# Editing an antibody against an OB-fold domain protein

The target is an OB-fold domain-containing protein from Terriglobia.

Target sequence: MSDRPPLTAGTIYTETVVHSPPEPLVKEAPYQIAIVELDSGSRVTGRIEGDRVSIGDRVSFSGFRNEVPFFRKSS

Starting antibody Fv, numbered sequentially along each chain: VH: EVQLVESGAEVKKPGSSVKVSCKASGGTFRGYAITWVRQAPGQGLEWVGGFSYLIGTANYAQKFQGRVTITADESTSTAYMELTSLTSEDTAVYYCARDREGVLFALDPWGQGTLVTVSS VL: DIQLTQSPSSLSASVGDRVTITCQASQDIRKYLNWYQQKPGKAPNLLIYDASKLHTGVPSRFRGSGSGTDFTFTISSLQPEDIATYYCQQAHDEPLTFGQGTRLEIK

Backbone model:
Amino acid sequence: MSDRPPLTAGTIYTETVVHSPPEPLVKEAPYQIAIVELDSGSRVTGRIEGDRVSIGDRVSFSGFRNEVPFFRKSS
Amino acid sequence: EVQLVESGAEVKKPGSSVKVSCKASGGTFRGYAITWVRQAPGQGLEWVGGFSYLIGTANYAQKFQGRVTITADESTSTAYMELTSLTSEDTAVYYCARDREGVLFALDPWGQGTLVTVSS
Amino acid sequence: DIQLTQSPSSLSASVGDRVTITCQASQDIRKYLNWYQQKPGKAPNLLIYDASKLHTGVPSRFRGSGSGTDFTFTISSLQPEDIATYYCQQAHDEPLTFGQGTRLEIK
């Protein structure tokens, strides 16, 4: 039974760019991660794909890749 | 279901170090914060620190800065907490925990706890 | 650091009673407060997250409310298996912090 939050839009709560990640992710660096406050009210940490984001930006959920949630800036 | 299994109890002398492991069974730590919390006998819960796989770094409570190192190995789904320069005040049960699905810093599941006893 | 003060430190109640525990934060933490139950010799169990949301599988007699700095945890009808220590925990910022705990006993 999964408690996973619904696929929703959200707002960037915090963000940072990761230059030196754990070894499986080294080839993907640098990448941006963010804490996203989902419209449901809960927060999750996810990766940002596409355009870089700033605190307060709107994002949409793009899906899970290797159990990591991905988000992209909303147009 | 994901279960967290910690390493066995340890008896340590003052001044030594301990390294506690926490292995995820039926799941991974990928995409989640990993948190270490301790509880001295008869006392409440105290956050030691946490680690994020996505960032690759840890954050520690100020009282443990310089004495604690939290690491993780994604390939084995195992997290570690090492505490150095032990004193009797470090005698406690050490718990690992993962974030609940979709809710940052809501801790579920927890490991069974590792008793570390520091005595001369 | 965000300090959490639980009240009371301990209480005794009868089966069927309504039990209320409060948690006060030293600063605004919005709704980022969680509640845990810990039975002797066991790890804590998550009951309520984000102040009021019931964790999966937790009986509906457990309830949380509040926001900002003042939070309340209620057991609507105390059961014998509810003997435990209860902790609040703020999830607003690291370092994560816990209340002192409330030890609940049955009369």
């Amino acid at each position: 039974m999964s408690d996973r939050p619904p696929l929703t839009a959200g707002t960037i709560y915090t963000e940072t760019v990761v230059h030196s990640p754990p070894e499986p992710l080294v080839k993907e660096a640098p990448y941006q991660i963010a804490i996203v406050e989902l419209d449901s009210g809960s927060r999750v940490t996810g990766r940002i794909e596409g355009d870089r984001v700033s605190i307060g930006d709107r994002v949409s959920f793009s899906g899970f890749r290797n159990e990591v949630p991905f988000f992209r800036k909303s147009s | 279901e994901v279960q967290l299994v910690e390493s066995g109890a340890e008896v340590k002398k003052p001044g030594s170090s301990v390294k506690v492991s926490c292995k995820a069974s039926g799941g991974t730590f990928r995409g989640y914060a990993i948190t270490w919390v301790r509880q001295a006998p008869g006392q409440g819960l105290e956050w030691v620190g946490g680690f994020s796989y996505l960032i690759g770094t840890a954050n520690y409570a100020q009282k443990f800065q310089g004495r604690v190192t939290i690491t993780a190995d994604e390939s084995t789904s195992t997290a570690y907490m090492e505490l150095t320069s032990l004193t009797s005040e470090d005698t406690a049960v050490y718990y690992c925990a993962r974030d609940r699905e979709g809710v940052l810093f809501a801790l579920d599941p927890w490991g069974q706890g590792t008793l570390v006893t520091v005595s001369s | 650091d965000i300090q959490l003060t639980q009240s009371p430190s301990s209480l005794s109640a009868s089966v069927g009673d309504r039990v209320t525990i409060t948690c006060q934060a030293s600063q605004d933490i919005r709704k980022y407060l969680n509640w845990y139950q810990q039975k002797p010799g066991k790890a804590p169990n998550l009951l309520i997250y984000d102040a009021s949301k019931l964790h999966t599988g937790v009986p509906s007699r457990f309830r949380g409310s509040g926001s900002g700095t003042d939070f309340t945890f209620t057991i609507s009808s105390l059961q014998p298996e509810d003997i435990a220590t209860y902790y609040c925990q703020q999830a607003h910022d690291e370092p994560l912090t816990f209340g002192q705990g409330t030890r609940l006993e049955i009369k």

All structures and binding effects here are computed predictions, not experimental measurements.

## CDR-H1, CDR-H3 and the light framework

What happens when heavy Arg30→Ile and heavy Gly102→Leu are made together?

Result: Predicted binding is stronger, and this mutant becomes the working design. In CDR-H1, heavy 30 trades a hydrogen bond to the backbone of target Asn66 for packing on target Pro24 and Leu25. In CDR-H3, glycine only grazed the target, whereas leucine nestles among its Arg4, Pro5, Leu7, Val44 and Phe64. Both edits plausibly bury nonpolar surface, though their shares cannot be separated.

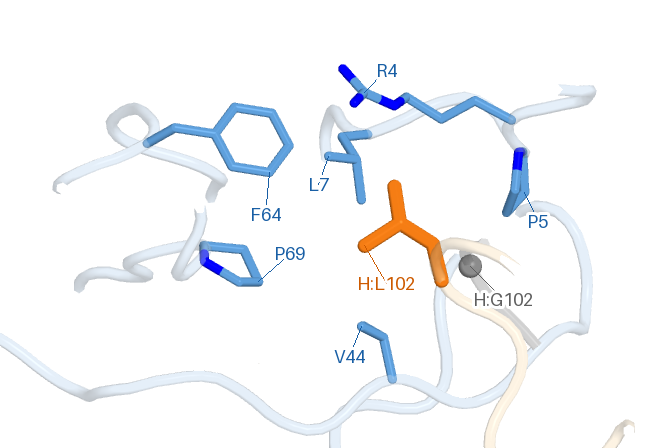
Heavy Gly102→Leu near target Pro5, Leu7, Val44 and Phe64, with the old side chain gray, the new one orange and target residues blue. The close-ups each come from a single predicted structure, whose polar contacts are dashed; the description keeps to bonds found in a majority of the models.

How does heavy Glu101→Leu fare alongside light Tyr49→Leu?

Result: The mutant underperforms in silico. Heavy 101 gives up a salt bridge to target Arg4 for packing and a backbone hydrogen bond with target Thr45. Light 49, in the framework, loses its faint contact with target Asp3 and Ser42. Hydrogen bonds from heavy Thr28 and Arg100 also disappear, so the polar losses may outweigh the gain.

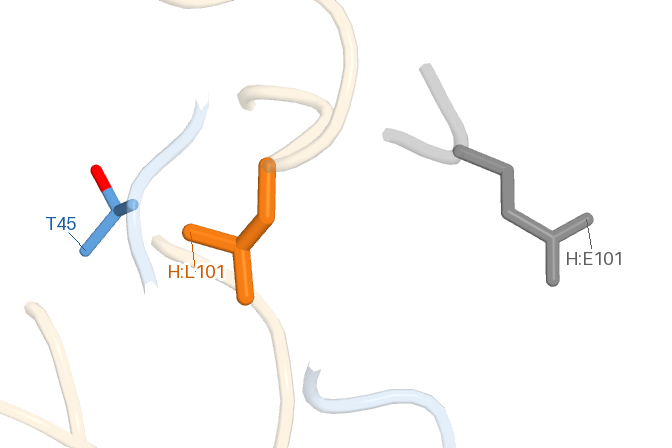
Heavy Glu101→Leu beside target Thr45, with the old binder laid onto the new pose.

## Around CDR-L1 and CDR-L2

What follows from heavy Leu54→Ser, light Tyr32→Lys and light Asp50→Asn?

Result: Predicted binding is far weaker, and no reliable pose emerges. Heavy Leu54, in CDR-H2, had packed against target Arg47 and Val68, while light Tyr32 and Asp50 had hydrogen-bonded to target Glu37 and Ser42, respectively. Serine offers less nonpolar surface and lysine might be repelled by target Arg43, but no single cause can be identified.

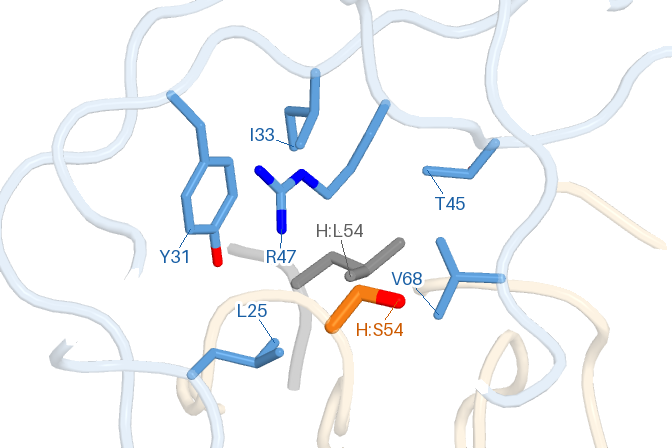
Heavy Leu54→Ser near target Tyr31, Arg47 and Val68, with the mutant laid onto the earlier pose.

What does light Tyr49→Leu do alone?

Result: The modelled interaction gets much weaker, and the antibody's placement becomes uncertain. The tyrosine only brushed target Asp3 and Ser42, so its contacts do not explain so large an effect.

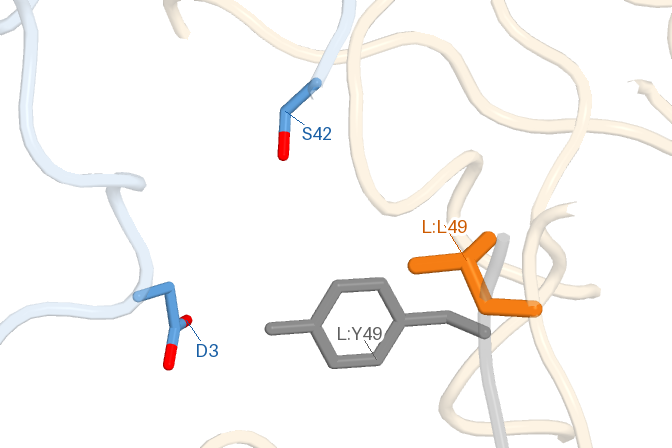
Light Tyr49→Leu near target Asp3 and Ser42.

And light Asp50→Ile alone?

Result: It underperforms badly in silico, with no dependable pose. This CDR-L2 aspartate hydrogen-bonded to target Ser42. An isoleucine side chain cannot do so, which suggests that the spot suits a polar partner.

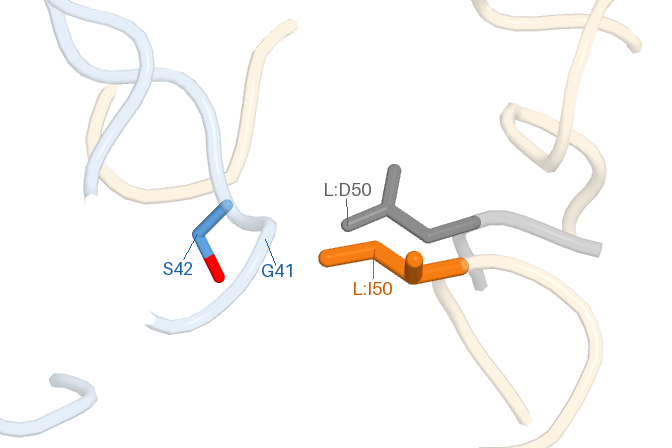
Light Asp50→Ile near target Gly41 and Ser42.

How do heavy Thr28→Lys, heavy Gly31→Ile and light Tyr32→Asp fare together?

Result: Predicted binding is far weaker, and the pose is unresolved. Heavy Thr28 had hydrogen-bonded to target Glu67, and heavy Gly31 had skimmed target Val68. At light 32, aspartate removes a ring that lay on target Arg43 and could put negative charge near target Glu37. Any of the three edits may contribute.

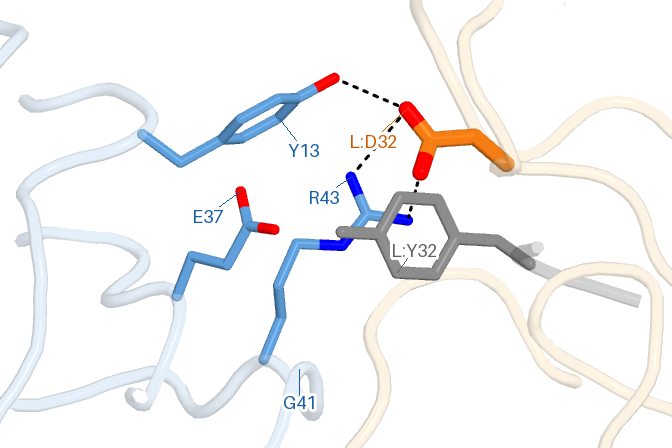
Light Tyr32→Asp near target Glu37 and Arg43.

## CDR-H2, CDR-H3 and their light-chain neighbours

What comes of heavy Tyr53→Ala, Leu102→Asp and Val103→Thr with light Tyr32→Asn?

Result: The modelled interaction gets weaker, and the pose shifts. Heavy 53 loses its packing on target Pro22 and Pro24, heavy 103 leaves target Pro5, and light 32 loses its bond to target Glu37. Heavy Asp102 scarcely reaches the patch that leucine covered. Smaller or more polar side chains probably suit these largely nonpolar contacts poorly.

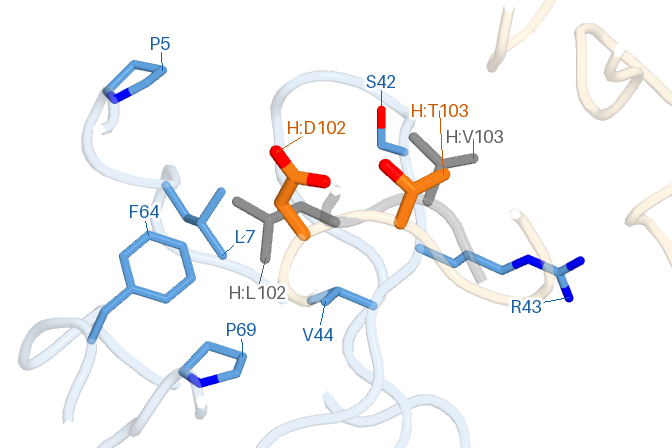
Heavy Leu102→Asp and Val103→Thr near target Pro5, Leu7, Val44 and Phe64.

What about heavy Ile30→Phe and Leu54→Trp with light Lys31→Asn?

Result: This mutant underperforms in silico. Heavy Phe30 exchanges target Pro24 for Asn66 and Val68, and heavy Trp54 adds contact with target Ile33. However, light 31 loses a salt bridge to target Glu37 and a hydrogen bond to the backbone of target Gly41. Heavy Glu101 also ends up near the like-charged target Glu67. The added bulk apparently does not offset these changes.

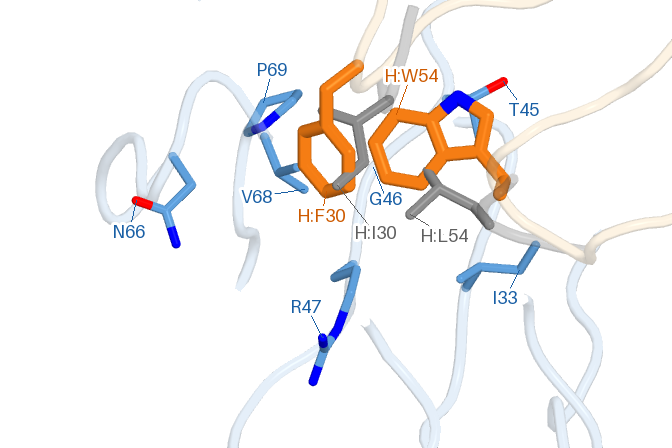
Heavy Leu54→Trp and Ile30→Phe near target Ile33, Arg47, Asn66 and Val68.

How do heavy Arg100→Ser and Asp108→Gly combine with light Tyr32→Trp and Tyr49→Leu?

Result: Predicted binding is stronger, and all four edits enter the working design. Light Trp32 replaces tyrosine's hydrogen bond to target Glu37 with one to the backbone of target Gly41, and its broader ring spreads over target Tyr13, Glu37 and Arg43. Heavy 100 loses its salt bridge to target Asp3, while heavy 108 and light Leu49 make no lasting contact. The tryptophan is a plausible contributor, but is not tested alone. Light Leu49, costly by itself, is evidently tolerated in this company.

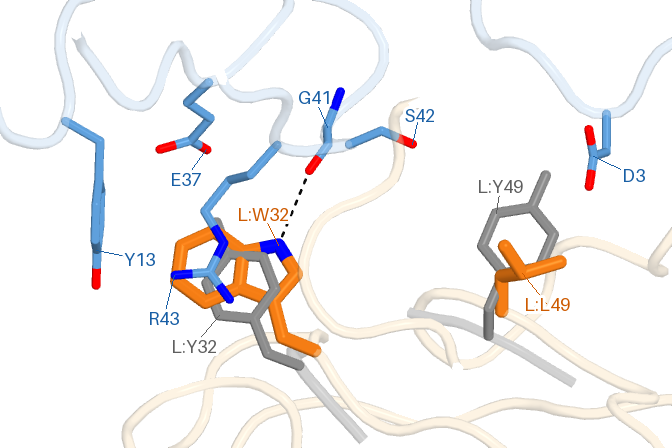
Light Tyr32→Trp and Tyr49→Leu near target Asp3, Tyr13, Glu37, Gly41 and Arg43.

What does heavy Ser52→Leu do alone?

Result: It outperforms the working design in silico and is carried forward. Serine made no stable contact, whereas leucine reaches target Thr45. Nearby, heavy Tyr53 gains a hydrogen bond to the backbone of target Glu23 and contact with target Leu25, and heavy Ile55 meets target Thr16. Leucine may therefore help seat CDR-H2 as a whole.

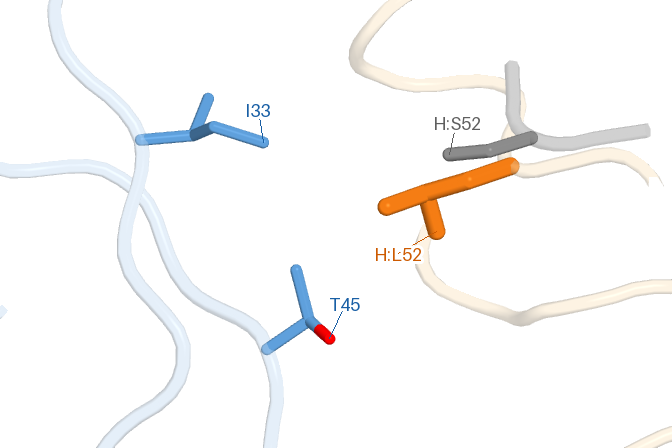
Heavy Ser52→Leu near target Ile33 and Thr45.

What follows from heavy Leu52→Ile, Tyr53→His and Leu102→Gly with light Trp32→Tyr?

Result: The modelled interaction gets much weaker. Heavy Ile52 hardly reaches target Thr45, heavy His53 loses target Leu25, and heavy Gly102 has no side chain to rest on target Val44, Phe64 and Pro69. Light Tyr32 regains the bond to target Glu37 but covers less surface. Thinner packing at all four sites is a likely explanation.

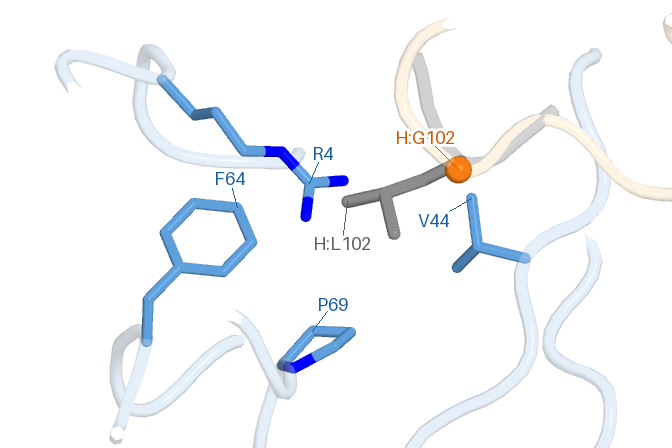
Heavy Leu102→Gly near target Arg4, Val44, Phe64 and Pro69.

## Across the heavy-chain loops

How do heavy Gly31→Ala and Glu101→Leu fare with light Asp93→Glu?

Result: Predicted binding is essentially unchanged, so the working design stays. Heavy Ala31 rests its methyl group on target Glu67. Heavy Leu101 swaps the salt bridge to target Arg4 for a backbone bond to target Thr45 and packing on target Thr45, Val68 and Pro69. CDR-H2 loses some packing, perhaps cancelling the gain. Light 93, in CDR-L3, makes no steady contact either way.

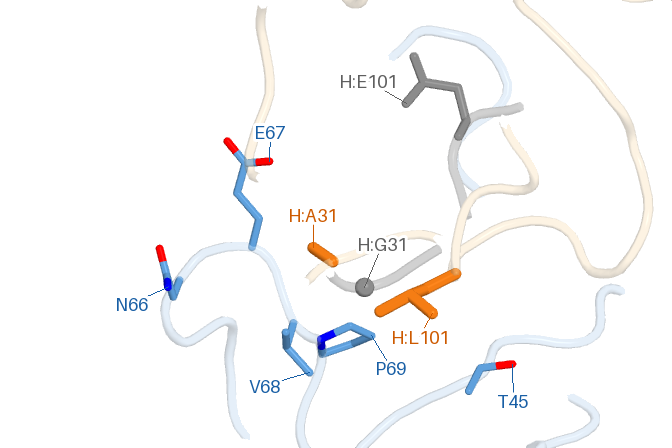
Heavy Glu101→Leu and Gly31→Ala near target Thr45, Glu67 and Val68, with the old binder laid onto the new pose.

What if heavy Gly31→Ala and Glu101→Leu come with heavy Phe105→His instead?

Result: The modelled interaction gets stronger, and this becomes the working design. Heavy Ala31 again meets target Glu67, heavy Leu101 again pairs with target Thr45, and CDR-H2 sheds the same contacts. This time heavy Thr28 and Ile30 also settle against target Asn66. Neither residue at heavy 105 steadily touches the target, so any effect of that edit is presumably indirect.

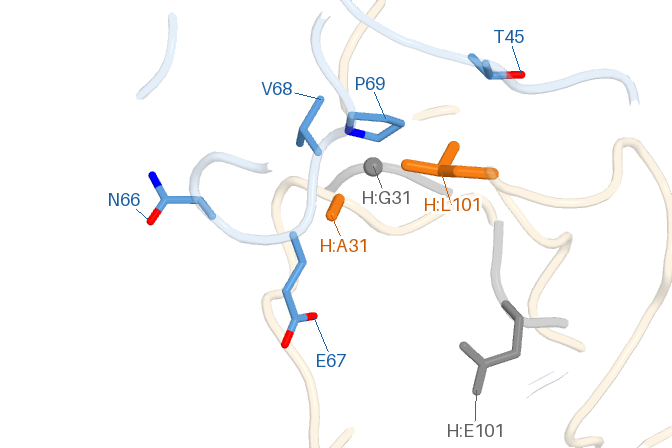
Heavy Glu101→Leu and Gly31→Ala near target Thr45, Asn66 and Glu67, with the old binder laid onto the new pose.

What does heavy Ile55→Leu do alone?

Result: The mutant performs about the same in silico and is not kept. Both side chains lie against target Ile33, which seems to accept either branching pattern.

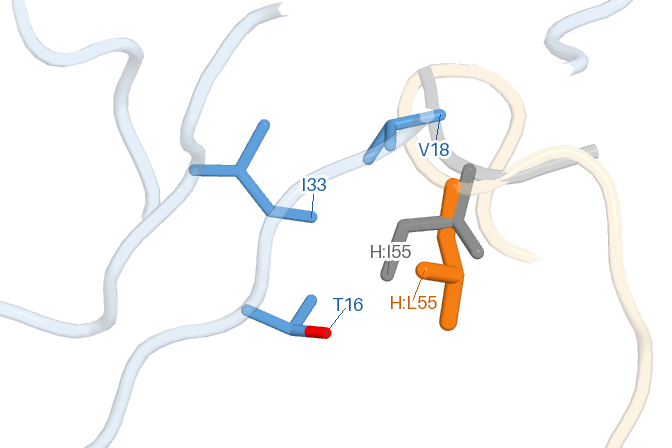
Heavy Ile55→Leu near target Thr16, Val18 and Ile33.

What comes of heavy Thr28→Val, Ile55→Trp and Leu102→Asn with light Thr56→Asn?

Result: Predicted binding is weaker. Heavy Val28 preserves threonine's contacts, and heavy Trp55 adds target Thr16. But heavy Asn102 lets go of target Phe64, Pro69 and Ser42. Light 56, in CDR-L2, loses packing on target Met1 and Ser2 and its side-chain bond to target Asp3. The two asparagines are the likelier causes, though neither is isolated.

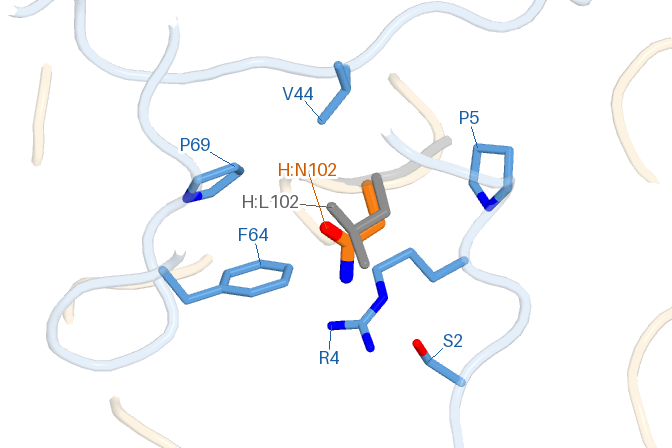
Heavy Leu102→Asn near target Arg4, Phe64 and Pro69.

How do heavy Ile30→Arg and Tyr53→His fare together?

Result: The pair underperforms in silico. Heavy Arg30 keeps target Pro24 but loses Leu25 and Asn66. Heavy His53 merely grazes target Pro22 and Leu25, and the hydrogen bond to the backbone of target Glu23 is gone. This proline-rich target loop appears to prefer more nonpolar cover.

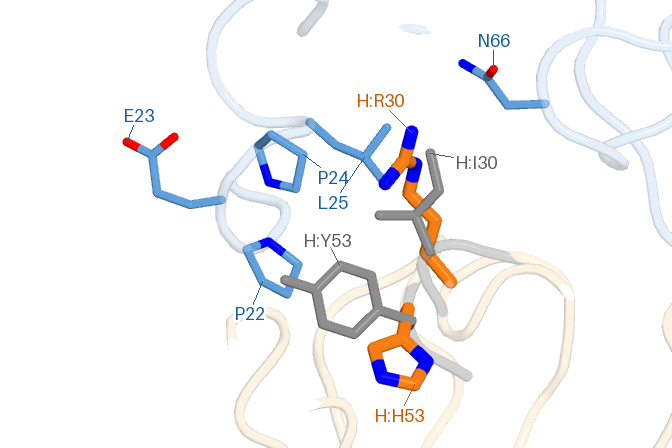
Heavy Ile30→Arg and Tyr53→His near target Pro22, Glu23, Pro24 and Leu25.

What does heavy Leu104→Trp do alone?

Result: The modelled interaction gets weaker. This CDR-H3 position keeps its backbone bond to target Arg43 and its contact with target Ile35, but its other packing moves from target Arg43 to Thr45. Heavy Ile30 also loses its packing, suggesting that the larger ring nudges the antibody out of place.

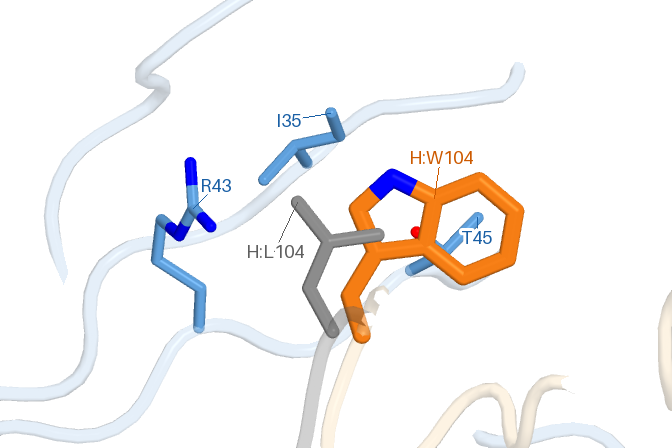
Heavy Leu104→Trp near target Ile35, Arg43 and Thr45.

## What the target wants from a binder

The best design carries heavy Arg30→Ile, Gly31→Ala, Ser52→Leu, Arg100→Ser, Glu101→Leu, Gly102→Leu, Phe105→His and Asp108→Gly, plus light Tyr32→Trp and Tyr49→Leu. Its predicted binding is far stronger than the starting antibody's, and its interface is modelled with confidence.

Final sequence: VH: EVQLVESGAEVKKPGSSVKVSCKASGGTFIAYAITWVRQAPGQGLEWVGGFLYLIGTANYAQKFQGRVTITADESTSTAYMELTSLTSEDTAVYYCARDSLLVLHALGPWGQGTLVTVSS VL: DIQLTQSPSSLSASVGDRVTITCQASQDIRKWLNWYQQKPGKAPNLLILDASKLHTGVPSRFRGSGSGTDFTFTISSLQPEDIATYYCQQAHDEPLTFGQGTRLEIK

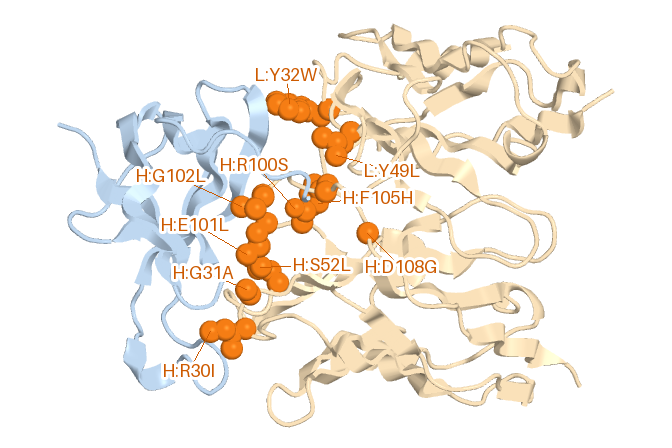
The final complex, with the target pale blue, the binder pale orange and side chains that differ from the start as orange spheres.

The predictions favor a leucine-rich CDR-H3 whose backbone hydrogen-bonds along target Ser42 to Thr45. Heavy Leu101 lies on target Thr45, heavy Leu102 on target Phe64 and Pro69, and heavy Leu104 on target Ile35 and Arg43. They also favor heavy Ile30 and Tyr53 over the target's Pro22 to Leu25 loop, and aliphatic side chains at heavy 52, 54 and 55, the last two against target Ile33.

On the light chain, the favored pattern is a broad aromatic at 32 against target Arg43, surrounded by polar contacts: light Arg30 with target Glu37, light Lys31 with target Gly41, and light His55 and Thr56 with target Asp3.

Single edits argue against tryptophan at heavy 104, isoleucine at light 50, and leucine at light 49 in the early working design. Combined edits, which are less conclusive, argue against glycine or polar residues at heavy 102, smaller residues at heavy 53, and nonaromatic residues at light 32.